A phenylalanine sits in a surface loop of the Leptospira formyl transferase domain protein, flanked by a serine and a valine. This loop and its surroundings formed the site for a nanobody that was mutated step by step, each variant being made from the running best and compared with it. All structures and binding outcomes here were computed, and none was measured.

Target sequence: MSKPKIIILTSRKWNEWIANDSEIRNISEPKLIASIEEFKLEALVEFEPEFIFVPHWSFVIPGAIFSKFRTVIFHMTDLPYGRGGSPLQNLIQRGQAKTKISAIECGEGLDTGAVYCKQDLDLYGSAEEIFLRASKVIRSMIVKILVERMEPIPQRGEVTEFKRRKPDESDLTGKKWENGTELYDFIRMLDAPGYPKAFIDLGEFRIELSEVFIKQEGLKGTFEIRKKIL

Starting nanobody sequence: QVQLQESGGGLVQAGGSLRLSCAASGFTVSDADMGWYRQAPGKEREFVAGILFDGDTYYADSVKGRFTISRDNAKNTVYLQMNSLKPEDTAVYYCAAAGGDNWSGYAYWGQGTQVTVSS

A model of the two together, with the target as the first chain:
């Protein structure tokens, strides 16, 4: 039986390894697309992938592509709970220690596609550490989808939506903190590349916080000071 | 409130140049993956150029070598320098943003700015 052809579509370097994973290559013929310049309908028609798996993608996926090829995206909530932006930060602020990653059909609606599967994800560590852990979970979900030949099932249940966070919401200035755990969570949930870090303004300078750890008598972390952006 | 405001469109003769601007509010452009898309009448919206949060840039084949995307973090603005314009570049140009906090790949869109290239 020939191995299905698949695309791994990602604009994040830490997801590229999935296309070279030994188990993925054992059960499929993966091709990595890591650049929008390679992501063309004509090339996809020639390659004939059975799936396009999207761990992360920074660009719009055209309707002509997701209507023709089974395109699977991954969302860090137990859908239909938590549709929308900033899922990790919304979960951590709600005190969640765990979530699910939902693998769903890419379509026109925001996080409304039918569900292939869900897998648990632990939410300990920094946002960066969680994204790296999520990459491993996503690889396992891809394997499961292919091996079990899963068909997606429409979402059922109560829909809830998360509000996308704004950069100024990362401001620590003047906020009241009930305990060190709450402050720890606030700093760590913002500690990833491409996300506005927790900050305190000091006149024309901004102190950004990262790499926070719980210690016996408080928190220890790293700060960087930079001149403020208008 | 995330907002993207495009400007700089207009009518230009073939071979001419235009510079589009996308002023962002409600987020920092260097924390996001930013892009320009365009849509001609009767066609699907298509990718033109992108700049990722780490500074890497990408271009559609049809514009590579003619268009340049850049950003000015101090002004929180993304630019598209369009040179050697052709009639087939005629379209509404949209600025789009996708942040690192969004795993589903959805973007905020601007209202668009019309670019018309006369032959």
């Amino acid at each position: 039986m020939s191995k299905p052809k698949i695309i791994i579509l990602t604009s994040r370097k830490w997801n590229e390894w999935i296309a070279n994973d030994s188990e993925i290559r054992n059960i499929s013929e993966p091709k990595l697309i890591a650049s929008i310049e390679e992501f063309k309908l004509e090339a996809l028609v020639e390659f004939e992938p059975e799936f396009i798996f999207v761990p992360h993608w920074s660009f719009v996926i055209p309707g002509a592509i997701f209507s023709k090829f089974r395109t699977v995206i991954f969302h860090m909530t137990d859908l239909p709970y938590g549709r929308g932006g900033s899922p990790l930060q919304n979960l951590i602020q709600r005190g969640q220690a765990k979530t699910k990653i939902s693998a769903i059909e890419c379509g026109e609606g925001l996080d409304t596609g039918a569900v292939y599967c869900k897998q648990d994800l632990d939410l300990y560590g920094s946002a960066e550490e969680i994204f790296l852990r999520a990459s491993k979970v996503i690889r396992s979900m891809i394997v499961k989808i292919l091996v079990e030949r899963m068909e997606p099932i429409p979402q059922r249940g109560e829909v809830t939506e998360f509000k996308r966070r704004k950069p100024d919401e990362s401001d620590l200035t003047g906020k009241k903190w009930e305990n060190g755990t709450e402050l720890y969570d606030f700093i760590r949930m913002l500690d990833a590349p491409g996300y506005p870090k927790a900050f305190i303004d000091l006149g024309e300078f901004r102190i950004e916080l990262s790499e926070v750890f719980i210690k016996q008598e408080g928190l220890k972390g790293t700060f960087e000071i930079r001149k403020k952006i208008l | 409130q995330v907002q993207l405001q495009e400007s700089g469109g207009g009518l230009v003769q073939a071979g001419g140049s235009l510079r589009l601007s996308c002023a962002a509010s409600g987020f920092t452009v260097s924390d996001a993956d930013m892009g320009w898309y365009r849509q001609a009448p009767g066609k699907e919206r298509e990718f033109v150029a992108g700049i990722l949060f780490d500074g890497d840039t990408y271009y559609a084949d049809s514009v590579k070598g003619r268009f340049t995307i850049s950003r000015d973090n101090a002004k929180n603005t993304v630019y598209l320098q369009m040179n050697s314009l052709k009639p087939e570049d005629t379209a509404v140009y949209y600025c789009a943003a996708a942040g690192g906090d969004n795993w589903s790949g959805y973007a905020y869109w601007g209202q668009g700015t019309q670019v018309t290239v006369s032959s």

Residues are numbered sequentially along each chain, not by an antibody scheme. In the starting model, the binder's F47 and L52 lay against that phenylalanine, target F59, while binder Y37 and W109 covered target V60. Binder D33, D61 and K64 formed salt bridges with target R12, K40 and E37, respectively.

In step 1, S104->G in CDR3 was predicted to bind worse. The serine had hydrogen-bonded to target D111, and the glycine variant could not be placed reliably on the target. Glycine removes the hydroxyl and loosens the backbone, and either effect may have contributed.

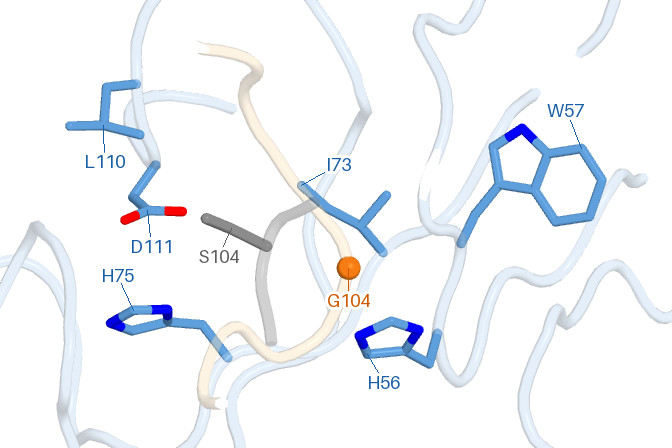
S104->G near target W57, I73 and D111, with the old side chain in gray, the new one in orange and target residues in blue. In every panel, a dashed line is a polar contact in that particular model; only those that persist from model to model count as bonds in the text.

Step 2 combined F53->L/W103->D, and predicted affinity decreased sharply. Binder F53 had rested against target R12, P193 and G194, and binder W103 against target M76 and F131. The variant had no dependable binding geometry. Loss of aromatic surface was a plausible cause, but the mutations could not be judged separately.

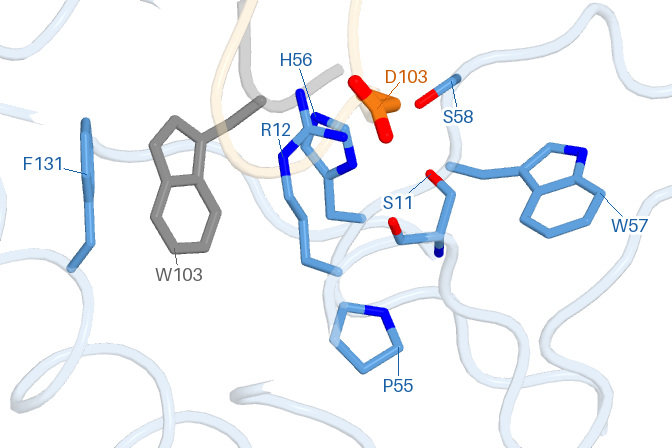
W103->D, with the variant laid onto the earlier design's pose, near target H56, W57 and F131.

In step 3, Y58->D in CDR2 left predicted affinity about the same and was not kept. Like tyrosine, aspartate touched target S35 and I36. It added hydrogen bonds to the backbone of target I36 and E37, but its negative charge lay close to that of E37, perhaps cancelling the gain.

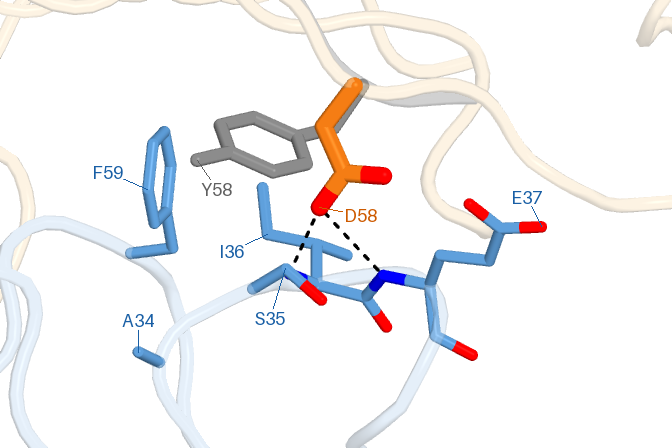
Y58->D beside target S35, I36 and E37.

The step 4 variant, S30->R/G100->L, was predicted to bind better and became the running best. In CDR1, S30 had made no lasting contact, whereas arginine formed a salt bridge with target E208, despite lying near target R226. In CDR3, leucine exchanged glycine's backbone hydrogen bond with target G194 for one to Y195, and packed against Y195 and P196. Either mutation, or both, could have supplied the benefit.

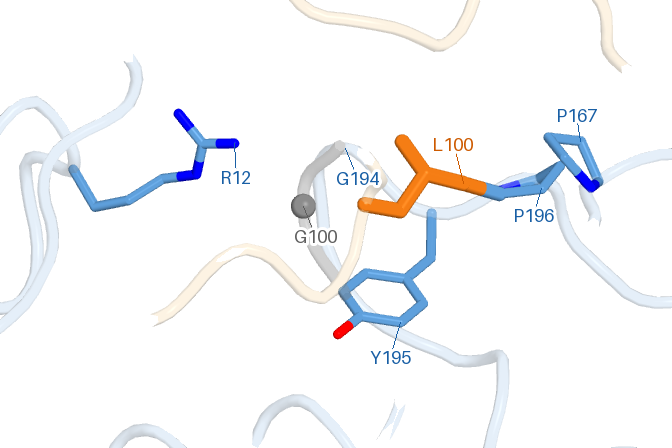
G100->L beside target G194, Y195 and P196.

With L52->S in step 5, predicted affinity decreased greatly. This CDR2 leucine had covered target F59, and the serine variant found no convincing placement. A small polar side chain was probably a poor partner for the phenyl ring.

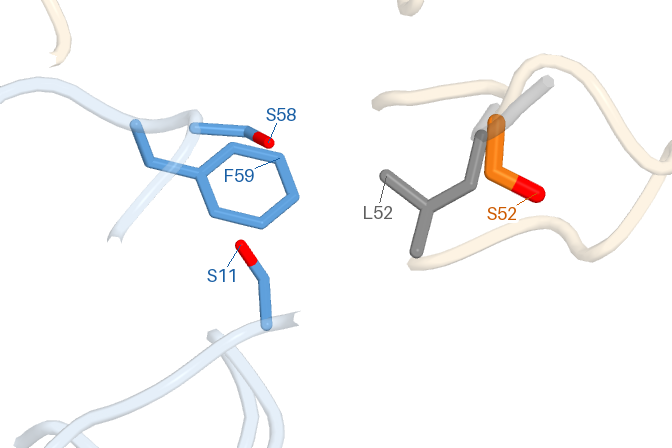
L52->S near target S58 and F59.

Step 6 tried F53->Y, which was predicted to bind about equally well and was not adopted. Tyrosine kept the ring's contacts with target R12, P193 and G194, so its hydroxyl appeared to be merely tolerated. Elsewhere, binder D101 lost its hydrogen bond to target S86.

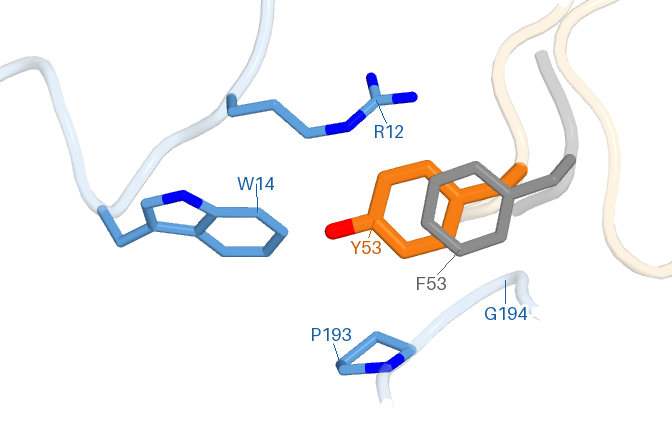
F53->Y among target R12, W14, P193 and G194.

In step 7, F27->T in CDR1 increased predicted affinity and was carried forward. Both side chains touched target P167, and binder L100 lost its backbone hydrogen bond to target Y195. These contacts did not explain the improvement.

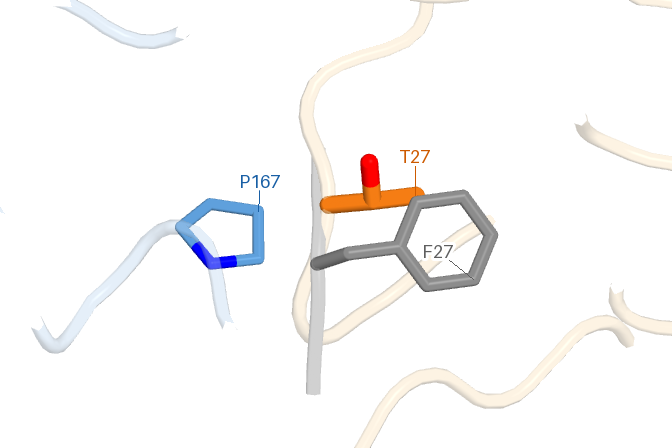
F27->T beside target P167.

Step 8 introduced S104->D, and predicted affinity decreased. In the running best, the serine only grazed target I73. Aspartate placed a negative charge near target D111, which suggested repulsion. Binder N102 gained a backbone hydrogen bond to target H56, but binder D31 lost contact with target P196, as did binder L100 with target W14 and F131.

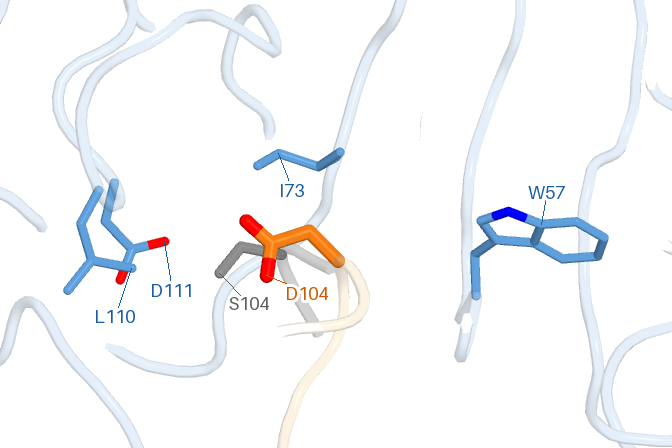
S104->D near target I73, L110 and D111.

The A98->L variant of step 9 was predicted to bind better and became the running best. This CDR3 alanine had scarcely reached target S58, whereas leucine lay against both S58 and F59. The longer side chain probably extended the hydrophobic cover of that loop. Binder L100 meanwhile left target R12, W14 and F131 for R164.

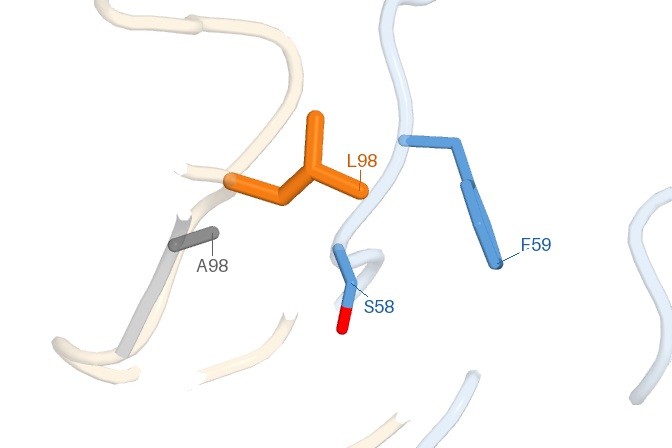
A98->L beside target S58 and F59.

Step 10 paired D31->Y/W103->Y, and predicted affinity increased, so both were kept. Binder D31 had touched target G194 and Y195, and tyrosine added packing against P196 and a hydrogen bond to E208. Binder W103 had by then lain against target G84, G85 and L110. Its replacement gave up L110, stayed against the glycines, and hydrogen-bonded to their backbone and to target D111. Tyrosine offers both a flat ring and a polar tip, though this step did not show which position benefited.

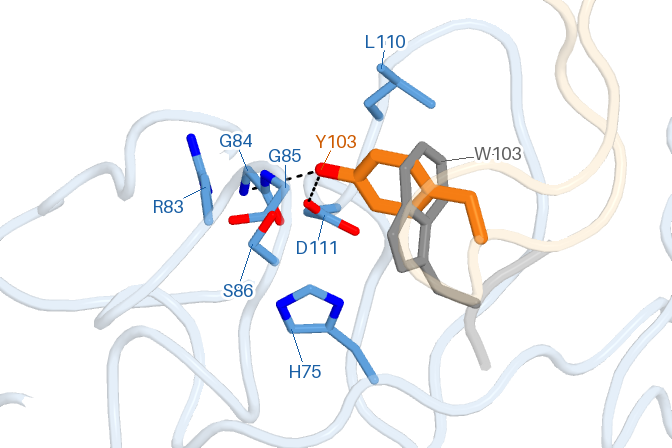
W103->Y near target G84, G85, L110 and D111.

In step 11, Y31->S/D101->E was predicted to bind worse. Serine lost the tyrosine's packing and hydrogen bond, and only brushed target R164 and P196. Binder D101 had nestled against target G85, with a hydrogen bond to S86 and a salt bridge to R164, whereas the longer glutamate touched only P87. The nanobody also shifted on the target, and either set of losses could have been responsible.

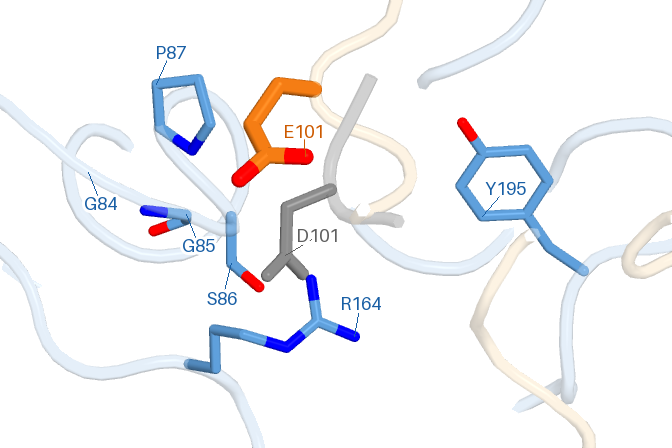
D101->E near target G85, S86, P87 and R164.

Step 12, Y58->V/Y106->L, decreased predicted affinity. Valine kept contact with target I36 and E37 and traded S35 for F59. Leucine still met target L110 but lacked the hydrogen bonds that binder Y106 had made to the backbone of target G107 and G109. Since position 58 had earlier tolerated aspartate, those bonds were the likelier cause, although neither mutation was tested alone.

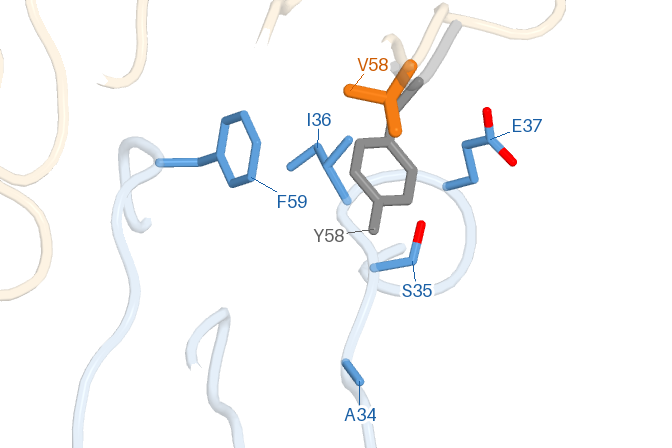
Y58->V near target S35, I36, E37 and F59.

The step 13 variant, D33->L/N102->T, was predicted to bind far worse. No reliable arrangement of the complex emerged. Binder D33 had formed a salt bridge with target R12 and a hydrogen bond to S58, which a leucine side chain cannot do. Binder N102 had only skimmed target H56, F131 and Y195, so suspicion fell mainly on the lost aspartate, without proof.

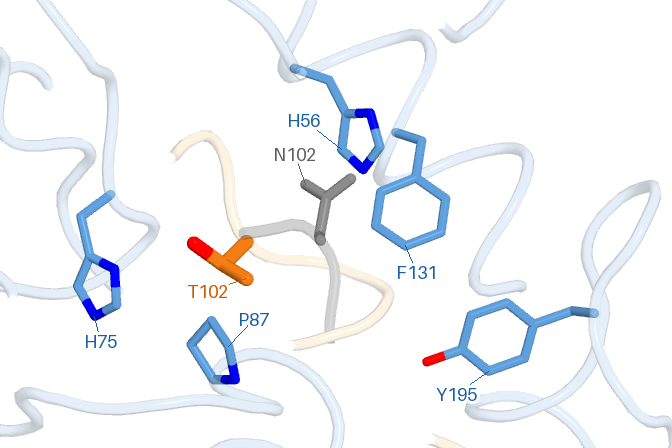
N102->T near target H56, F131 and Y195.

In step 14, R30->S/Y31->D decreased predicted affinity. Both positions had returned to their starting residues. The arginine, by then leaning on target I229 and still near R226, gave way to a serine with no stable partner. Aspartate touched target P196 and made a backbone hydrogen bond to R164, but lost the tyrosine's contacts with G194, Y195 and E208. The nanobody shifted, as in step 11, suggesting that its Y31 helped to position CDR1.

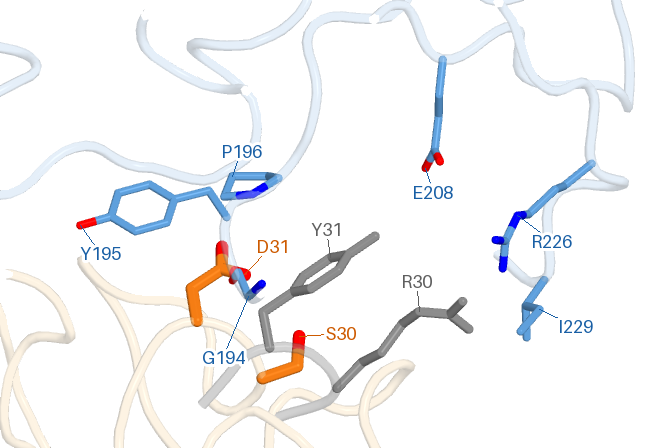
R30->S/Y31->D near target P196, E208, R226 and I229.

With G105->L in step 15, the nanobody was predicted to bind much worse. This CDR3 glycine had formed backbone-to-backbone hydrogen bonds with target W57 and I61. Leucine touched both residues and target I73, but the bonds disappeared, and binder L98 lost contact with target S58. The added bulk probably kept the backbones apart.

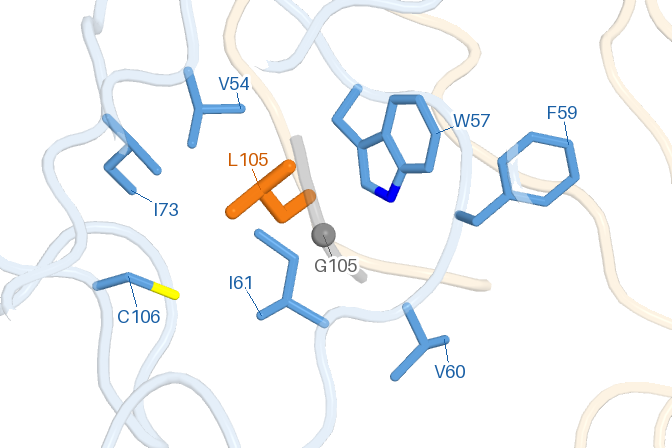
G105->L among target W57, I61 and I73.

Step 16, Y103->F, left predicted affinity essentially unchanged, and the tyrosine stayed. Phenylalanine lost the hydrogen bonds to target G84, G85 and D111 and settled against H75. Either those bonds contributed little overall or the new packing compensated for them.

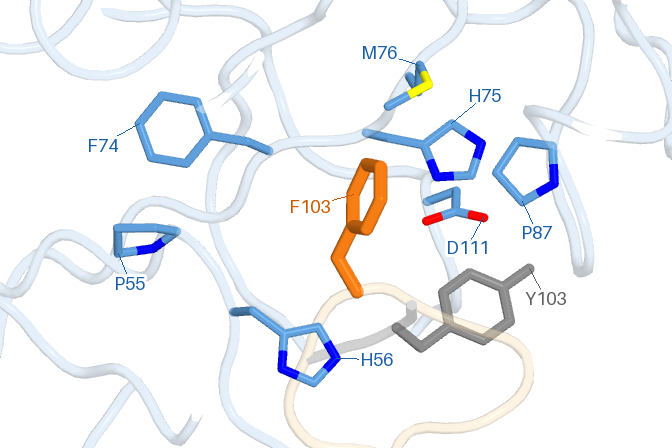
Y103->F near target H75, M76 and D111.

In step 17, T27->S/L100->F was predicted to bind worse. Binder T27 had lightly touched target R164 and P167, and serine kept only the slight contact with P167. Phenylalanine pressed against target R164, which leucine had hardly reached, while binder G26 lost its backbone hydrogen bond to that arginine. The ring may have disturbed this bond, but an effect of the serine could not be excluded.

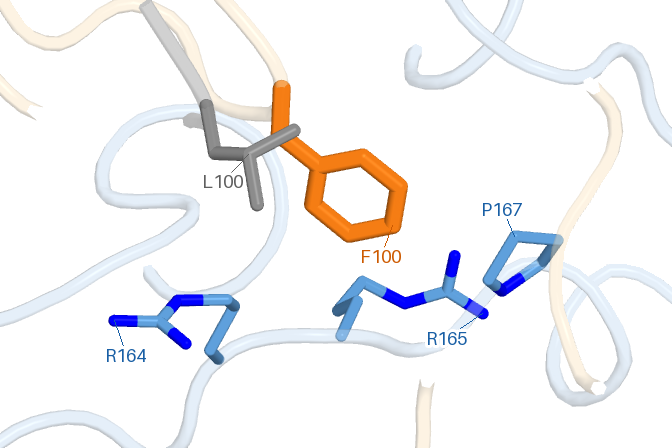
L100->F near target R164, R165 and P167.

The best design overall was that of step 10, carrying F27->T/S30->R/D31->Y/A98->L/G100->L/W103->Y. It was predicted to bind far better than the start, and its interface was modelled with confidence.

Final nanobody sequence: QVQLQESGGGLVQAGGSLRLSCAASGTTVRYADMGWYRQAPGKEREFVAGILFDGDTYYADSVKGRFTISRDNAKNTVYLQMNSLKPEDTAVYYCAALGLDNYSGYAYWGQGTQVTVSS

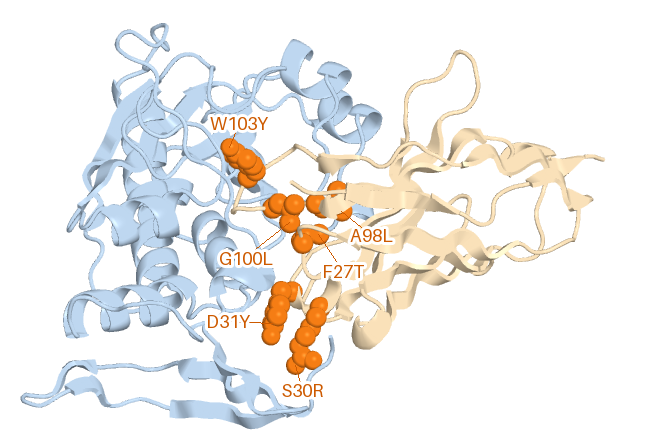
The whole final complex, with the target in pale blue, the binder in pale orange and the side chains that differ from the start as orange spheres.

Taken together, the predictions favored a binder that held the target loop from W57 to I61 closely. This meant leucines at binder positions 52 and 98 against target F59, and glycine at binder 105 to let the backbones pair. With less certainty, because the evidence came from paired mutations, they favored aspartates at binder 33 and 101 facing target R12 and R164, tyrosine at binder 31 over target G194 to P196, and tyrosine at binder 106 beside the backbone of target G107 and G109. Binder 27 did better with threonine than phenylalanine, binder 53 and 103 accepted either phenylalanine or tyrosine, and binder 58 accepted aspartate. The clearest things to avoid in the binder, by these predictions, were a small polar residue at 52, bulk at 105, and glycine or a negative charge in place of the serine at 104, near target D111.